This study began with a 93-residue minibinder posed against an ester cyclase from bacteria. The structures and the effects described here were all computed, with each complex judged at its predicted interface, and nothing was measured in a laboratory.

Target sequence: MTEMETQNLGVARQFVEQFLGQGNVSIAEEILDENIQVTTGLKPDAPIDGSEEYQQIFSSFFDAFPPVSQLMIEDIFAANDRVVVRFRSEQRHAKDFFGVAATNRTIVFIETHVMRLQSGKIVENVVSATNLEFEMLMAPVLTPLILQ
Starting binder sequence: MSRYSFFGFSEEDMARLARAAREARDNGFSEEYLDKLVAVVIELLRKYPSSGLTGFQRRIKRGLLDLVDEGDMDFFKFIVKNMAKKYLEELER

Here is the predicted structure of the unmutated complex.
């Protein structure tokens, strides 16, 4: 594993454990590129454009779905300028989110993040997820029910 | 261009669902009317095959029916209520 790949693993682990797992968006200046592009189910119509928007959207999500236990990294590896992380997080639906009233249900989030890094900062994050209960919960606000 | 439901319901069944959803909404989604709506939704989800649905549509349908089969009815009813509100908004647009 190269020195760059080792450094990138450290940045990505910090991102997952602190930014995602603890809602600590204050580390964004250290680890996220100002112009980061994020593809996520939290904003399905277009990528999140920039660190400021990502911090705001993620803080809102984390506030509505606080964790009930520590996020568990299941896989992490680097290849060239990419890091792939797969994790499991159990989070309680504690507040209204996008007009969906709190259910107090613990929802399991299982996500894969493919990150590209430049100069020790994340410049792109593509999220794939199998968050079925979250998808069912959010279907009324995220997808049309009458199709053409 | 014709319109169709996310779950592949016929026009007749979409109209039946709309009537149940409007009745539930008009009565504040009280338990009695929500239960009537829920019964219609369960019947329709079970009536149609999944073969014509996309992967995402099939996943949502299966998840909903699993809630019913497992007896997780509070969550199922919550989802049905919210989907019904959205469904009526789309019809009335």
């Amino acid at each position: 594993m190269t020195e760059m790949e080792t450094q990138n693993l450290g940045v990505a682990r910090q991102f997952v454990e602190q930014f995602l797992g603890q809602g600590n968006v204050s580390i964004a200046e250290e680890i996220l590129d100002e112009n980061i592009q994020v593809t996520t189910g939290l904003k399905p119509d277009a990528p999140i454009d920039g660190s400021e928007e990502y911090q705001q959207i993620f803080s809102s999500f984390f506030d509505a779905f606080p964790p009930v236990s520590q996020l568990m990294i299941e896989d992490i590896f680097a290849a060239n300028d990419r890091v792939v992380v797969r994790f499991r997080s159990e989070q309680r639906h504690a507040k209204d989110f996008f007009g969906v009233a709190a259910t107090n249900r613990t929802i399991v989030f299982i996500e894969t993040h493919v990150m590209r890094l430049q100069s020790g900062k994340i410049v792109e994050n593509v999220v794939s997820a199998t968050n079925l209960e979250f998808e069912m919960l959010m279907a009324p606000v995220l997808t049309p029910l009458i199709l053409q | 261009m014709s319109r169709y439901s996310f779950f592949g319901f016929s026009e007749e069944d979409m109209a039946r669902l709309a009537r149940a959803a409007r009745e539930a909404r008009d009565n504040g989604f009280s338990e009695e009317y929500l239960d009537k709506l829920v019964a219609v939704v369960i019947e329709l989800l079970r009536k149609y095959p999944s073969s014509g649905l996309t992967g995402f549509q099939r996943r949502i349908k299966r998840g909903l029916l699993d809630l019913v089969d497992e007896g997780d009815m509070d969550f199922f009813k919550f989802i049905v209520k919210n989907m019904a509100k959205k469904y009526l908004e789309e019809l009335e647009r």

Every binder residue is numbered 93 or below, and every target residue discussed is numbered 100 or above. In the starting pose, the binder's first loop ran along the target's Thr143 to Gln148, with the backbones of Tyr4 and Phe6 hydrogen-bonded to those of Leu147 and Leu145. In helix 3, Phe56, Arg59 and Ile60 met Glu135, Arg59 through a salt bridge. Asp72, in the next loop, formed another with Arg105. Helix 4 placed Phe75 against Arg105 and Glu133, Phe78 among Val100, Ala101, Thr103 and Leu137, and Asn82, Met83 and Lys86 against Pro140. Near its end, Glu90 hydrogen-bonded to the backbones of Leu145 and Ile146.

The first variant carried two changes, glutamine 57 to methionine in helix 3 and phenylalanine 75 to leucine in helix 4. It was predicted to destabilize the complex severely, and the parent was kept. Gln57 had only grazed Leu147, whereas Phe75 had covered Arg105 and Glu133. The variant's pose was too uncertain to show new contacts. Leucine lacks an aromatic face, which may have mattered beside these charged residues, but the two changes were not separated.

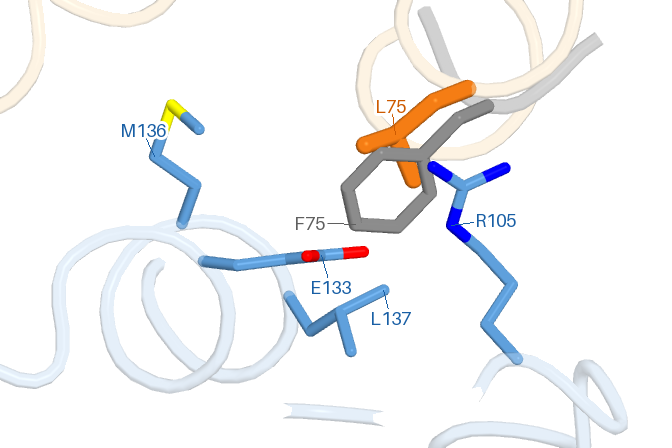
Phenylalanine 75 to leucine, with the old side chain in gray, the new one in orange and the target's Arg105, Glu133, Met136 and Leu137 in blue. Throughout, dashed lines are the polar contacts of just the one model drawn; the text counts only contacts that most of the models share.

In the next variant, both changes fell in the first loop: arginine 3 to histidine and tyrosine 4 to tryptophan. Predicted affinity fell, so the parent stood. The binder shifted in its pose. His3 gained a hydrogen bond to the backbone of Pro140 and touched Thr143 and Pro144, but Trp4 found no lasting contact where Tyr4 had met Leu147 and Gln148. Phe6 also lost its backbone bond to Leu145. Tryptophan's extra bulk may have been hard to place here.

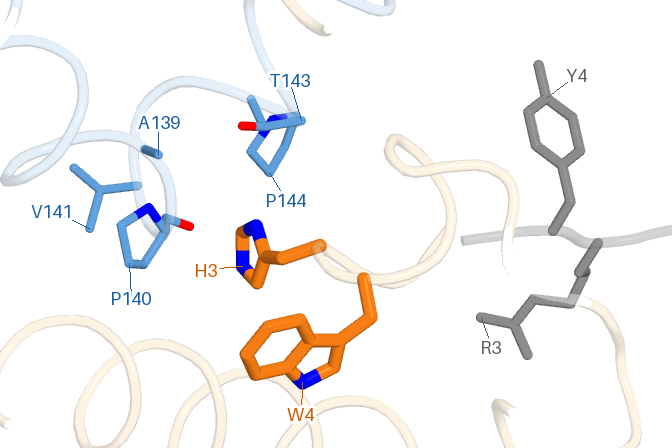
Arginine 3 to histidine and tyrosine 4 to tryptophan, with the old binder laid onto the new pose and the target's Ala139, Pro140, Val141, Thr143 and Pro144 drawn.

Another variant combined tyrosine 4 to serine with phenylalanine 75 to leucine. It underperformed the parent in silico by a wide margin and was dropped. Tyr4 had rested on Leu147 and Gln148, and Phe75 on Arg105 and Glu133; no reliable pose replaced them. Both new side chains are smaller than the rings they replaced, so lost contact area is a reasonable inference, though neither change can be blamed alone.

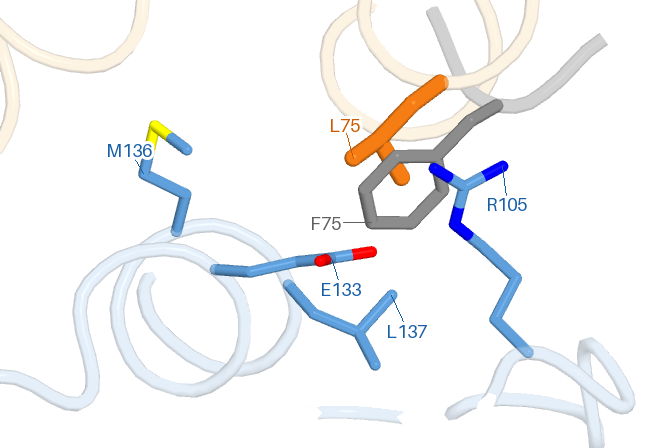
Phenylalanine 75 to leucine, shown with the target's Arg105, Glu133, Met136 and Leu137.

Phenylalanine 6 to tyrosine and phenylalanine 56 to lysine were then tried together. The pair was predicted to impair binding greatly, and the parent remained. Tyr6 still touched Thr143 but lost Leu145, both the contact and the backbone hydrogen bond. Lys56 made no steady contact, although Phe56 had lain against Glu135, an acidic residue that might have been expected to attract a lysine. Opposite charge alone apparently did not make up for the lost ring.

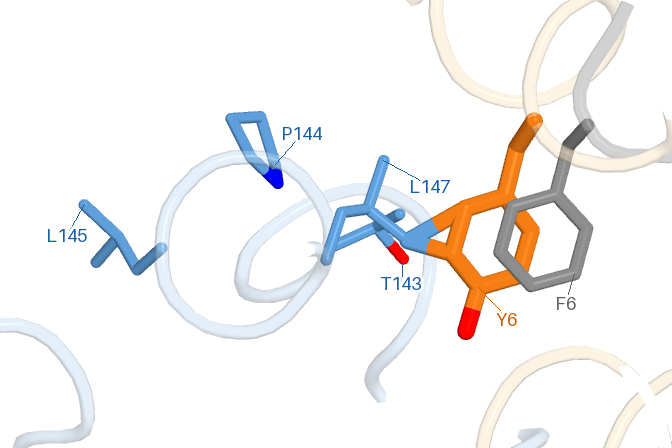
Phenylalanine 6 to tyrosine, beside the target's Thr143, Pro144, Leu145 and Leu147.

A triple variant brought tyrosine 48 to serine, methionine 83 to phenylalanine and leucine 91 to glutamate. Its predicted affinity was essentially unchanged, and the parent was retained. Residue 48 touched nothing before or after. Phe83 kept Pro140 and exchanged Leu145 for Ala139, while Glu91 gave up Leu91's contact with Ile146. The first loop also lost contacts, including Tyr4's backbone bond to Leu147. The contacts do not explain why these losses cost so little.

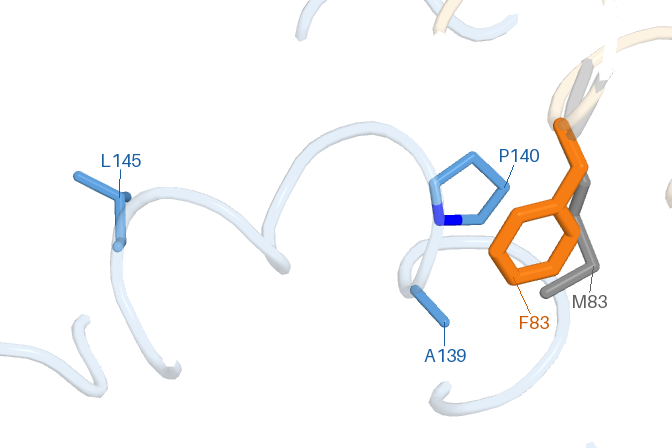
Methionine 83 to phenylalanine, with the target's Ala139, Pro140 and Leu145.

Next came phenylalanine 56 to tyrosine, asparagine 82 to glycine and lysine 86 to glutamate. This variant was expected to hurt binding badly, and the parent was unchanged. Tyr56 moved from Glu135 to Ile146, Gly82 only skimmed Pro140, and Glu86 kept Pro140 but lost Leu145. Tyr4 again lost its backbone bond to Leu147. Glycine has no side chain to fill the space beside Pro140, which may have contributed.

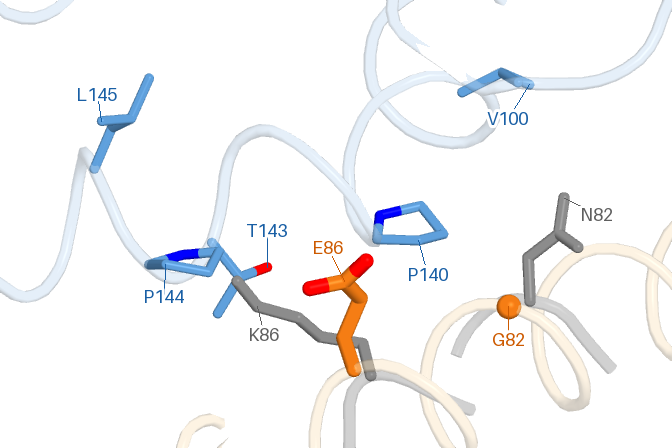
Asparagine 82 to glycine and lysine 86 to glutamate, near the target's Val100, Pro140, Thr143, Pro144 and Leu145.

Phenylalanine 75 to tyrosine, methionine 83 to tyrosine and lysine 86 to alanine formed the following variant. It was predicted to weaken the complex, so the parent stayed in place. Tyr75 kept Arg105 and Glu133 and even added a hydrogen bond to Glu133, while Tyr83 bonded to the backbone of Met136. Yet the pose shifted, and Tyr4 lost its hold on Leu147. The new hydrogen bonds evidently did not offset whatever the shift cost.

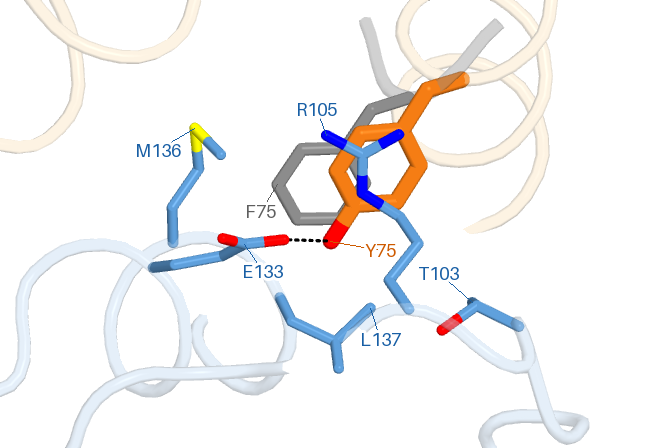
Phenylalanine 75 to tyrosine, with the target's Thr103, Arg105, Glu133, Met136 and Leu137.

The next set was phenylalanine 56 to tyrosine, methionine 83 to phenylalanine and lysine 86 to glutamate. Predicted affinity rose, and this variant became the parent, carrying all three changes forward. Tyr56 hydrogen-bonded to Thr143 and lay against Ile146; Phe83 covered Ala139 and Pro140; Glu86 touched Pro140 and Val141. The first loop resettled, with the side chains of Arg3 and Tyr4 now bonded to the backbones of Pro144 and Pro140. Tyrosine's ring and hydroxyl plausibly suit a site that is part greasy, part polar, but the gain belongs to the trio.

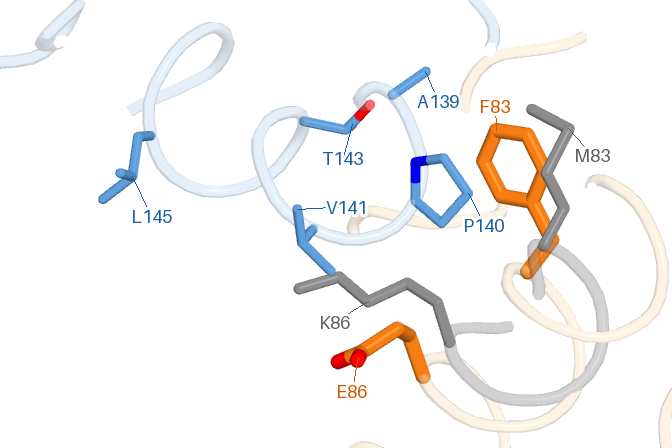
Methionine 83 to phenylalanine and lysine 86 to glutamate, with the target's Ala139, Pro140, Val141, Thr143 and Leu145.

On this new parent, tyrosine 4 to isoleucine, phenylalanine 75 to arginine and isoleucine 79 to tyrosine were tested together. The variant was predicted to destabilize the complex heavily and was not kept. Tyr4 had been hydrogen-bonded to Pro140's backbone, Phe75 had covered Arg105, Glu133 and Leu137, and Ile79 had met Met136. No trustworthy pose showed what followed. An arginine facing Arg105 would risk charge repulsion, and isoleucine cannot make tyrosine's side-chain hydrogen bond.

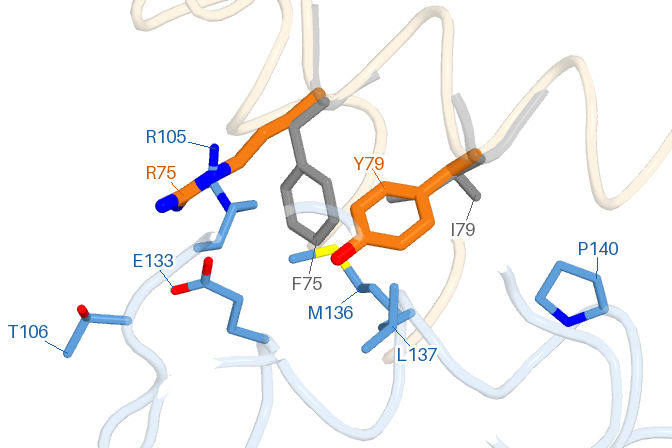
Phenylalanine 75 to arginine and isoleucine 79 to tyrosine, laid onto the earlier design's pose, with the target's Arg105, Thr106, Glu133, Met136, Leu137 and Pro140.

Valine 38 to alanine, in helix 2, was paired with asparagine 82 to glycine. In silico the variant performed on a par with the parent, which was kept. Position 38 had no steady contact either way. Gly82 again only brushed Pro140, and Glu86 lost Val141, but Tyr56 gained contact with Thr143. That gain may have balanced the losses.

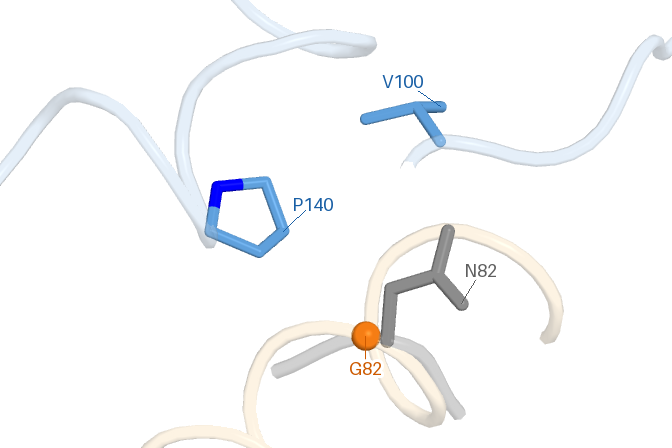
Asparagine 82 to glycine, with the target's Val100 and Pro140.

Three aromatic positions changed next: phenylalanine 6 to leucine, phenylalanine 75 to arginine and phenylalanine 78 to tyrosine. The combination was predicted to impair binding severely, leaving the parent as it was. Phe6 had touched Thr143 and Leu147, Phe75 had covered Arg105, Glu133 and Leu137, and Phe78 had sat among Val100, Ala101, Thr103 and Leu137. The new pose was unreliable. Arginine near Arg105 is again an unfavorable charge pairing, though its share of the loss is unknown.

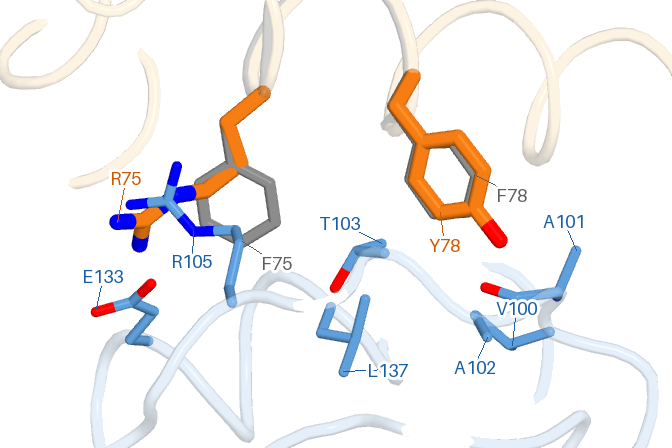
Phenylalanine 75 to arginine and phenylalanine 78 to tyrosine, laid onto the earlier design's pose, with the target's Val100, Ala101, Ala102, Thr103, Arg105, Glu133 and Leu137.

Tyrosine 56 to phenylalanine, phenylalanine 78 to leucine and asparagine 82 to aspartate made up another variant. Its predicted affinity dropped sharply, and the parent was retained. Phe56 still touched Ile146 but lost the hydrogen bond to Thr143. Leu78 kept only Thr103 of Phe78's four partners, while Asp82 still met Pro140. Leucine's smaller side chain probably filled the Phe78 site less well, but the changes came together.

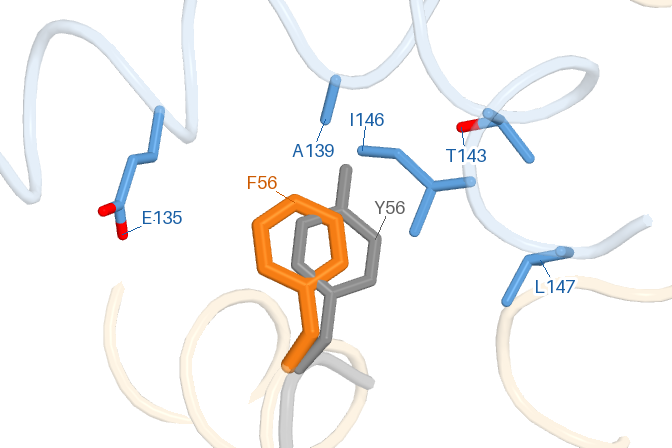
Tyrosine 56 to phenylalanine, with the target's Glu135, Ala139, Thr143, Ile146 and Leu147.

Arginine 3 to isoleucine was then joined by glycine 63 to aspartate in helix 3. The pair was expected to hurt binding greatly, and the parent stayed. Arg3 had hydrogen-bonded to Pro144's backbone, and Gly63 had only lightly approached Leu132 and Met136. No dependable pose emerged. Isoleucine's side chain cannot hydrogen-bond, and aspartate would bring charge near two nonpolar residues; either could have contributed.

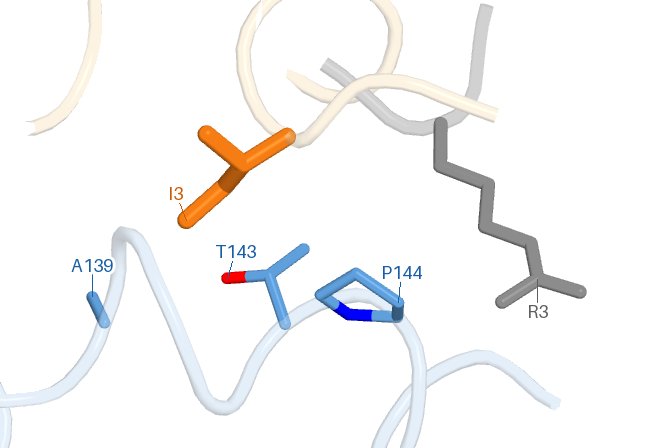
Arginine 3 to isoleucine, laid onto the earlier design's pose, with the target's Ala139, Thr143 and Pro144.

Isoleucine 60 to histidine, phenylalanine 75 to aspartate and asparagine 82 to phenylalanine followed. This variant trailed the parent in silico by a wide margin and was set aside. Ile60 had touched Glu135, Met136 and Ala139, Phe75 had covered Arg105, Glu133 and Leu137, and Asn82 had met Pro140. The resulting pose was unreliable. Aspartate could attract Arg105 but would repel Glu133 and lacks phenylalanine's nonpolar surface.

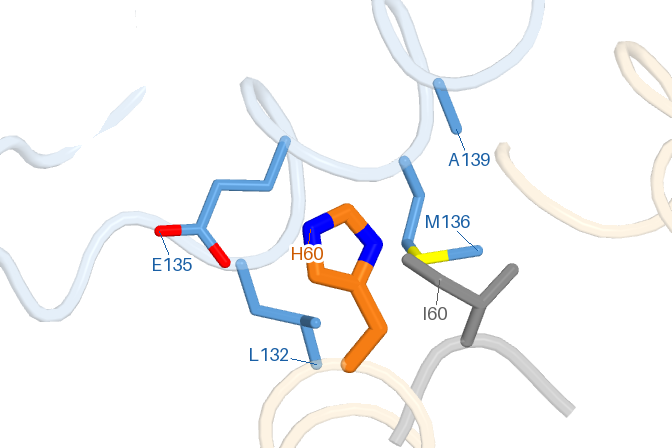
Isoleucine 60 to histidine, with the target's Leu132, Glu135, Met136 and Ala139.

Arginine 3 to lysine came with glutamate 70 to alanine, late in helix 3. The variant was predicted to improve binding and became the parent, carrying both changes forward alongside Tyr56, Phe83 and Glu86. Lys3 still touched Pro144, but its side chain now hydrogen-bonded to the backbone of Leu147. Residue 70 had no steady contact before or after, and Tyr56 gained Thr143. Lysine retains the positive charge in a slimmer side chain, which may have eased this rearrangement.

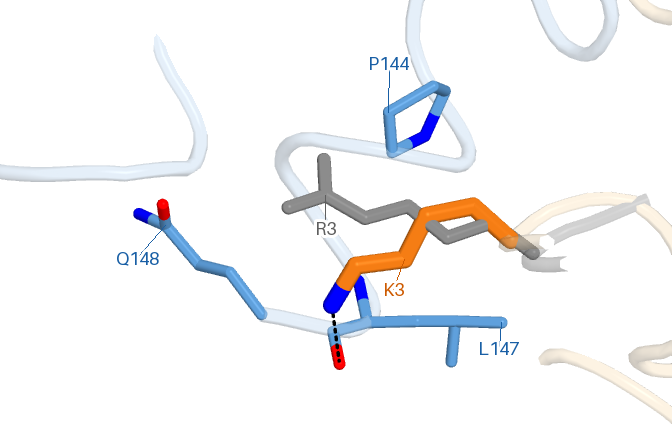
Arginine 3 to lysine, with the target's Pro144, Leu147 and Gln148.

Lysine 3 back to arginine was combined with glutamate 86 to alanine. The variant was predicted to destabilize the complex strongly, and the parent held. Arg3 merely approached Gln148, Ala86 scarcely reached Pro140, and Tyr4 lost its contacts with Pro140 and Pro144. Arginine 3 had served in an earlier parent that had Glu86, so the loss of Glu86's larger side chain may have weighed heavily here, though that parent also differed at position 70.

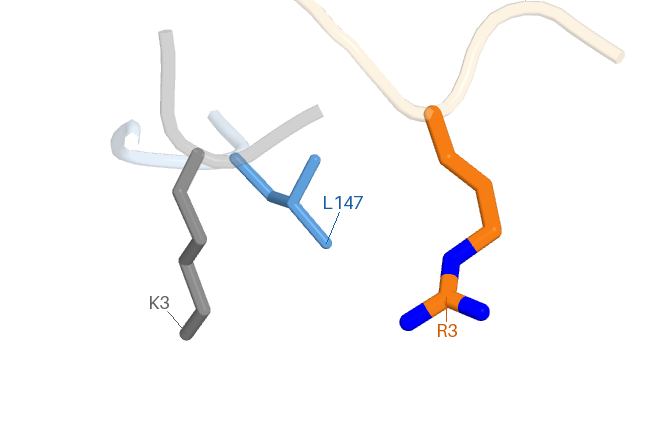
Lysine 3 to arginine, with the old binder laid onto the new pose and the target's Leu147 drawn.

The overall best was therefore the parent with Lys3, Tyr56, Ala70, Phe83 and Glu86, whose predicted affinity was far above that of the starting design.

Final binder sequence: MSKYSFFGFSEEDMARLARAAREARDNGFSEEYLDKLVAVVIELLRKYPSSGLTGYQRRIKRGLLDLVDAGDMDFFKFIVKNFAKEYLEELER

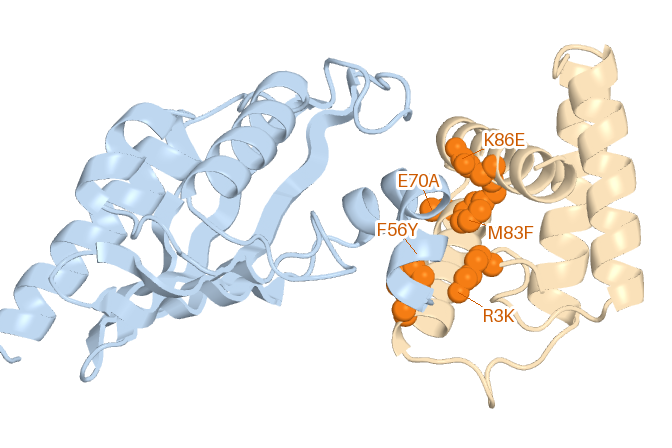
The whole final complex, with the target in pale blue, the binder in pale orange and the side chains that differ from the start as orange spheres.

The predictions favor a binder that presents nonpolar and aromatic side chains to this target, with polar groups at chosen points. Phenylalanine is favored at 75, beside Arg105, Glu133 and Leu137: variants with leucine, tyrosine, arginine or aspartate there all ranked lower, though always alongside other changes. Phenylalanine at 78 suits the pocket of Val100, Ala101, Thr103 and Leu137, and neither leucine nor tyrosine appeared in a successful variant. Isoleucine at 60 and 79 meets Met136, and the single replacement tried at each came in a losing combination.

At the other end, position 4 wants tyrosine, whose ring and hydrogen bond serve Pro140 and Pro144, and position 6 wants phenylalanine. Position 3 is best served by a lysine that can reach the backbone of Leu147. Tyrosine at 56 can serve both Thr143 and Ile146, although it also appeared in one losing combination. Around Pro140, phenylalanine at 83 and glutamate at 86 belonged to the best design, while alanine at 86 lost in both combinations that used it. Asparagine 82 is less clear, since glycine was tolerated once and accompanied a large loss once. The salt bridges from Arg59 to Glu135 and from Asp72 to Arg105 were never tested, so keeping them is only prudent. What to avoid, on these predictions, is placing charge at 75, trimming the large side chains at 4, 75 and 78, or counting on an added hydrogen bond to repay a shifted pose.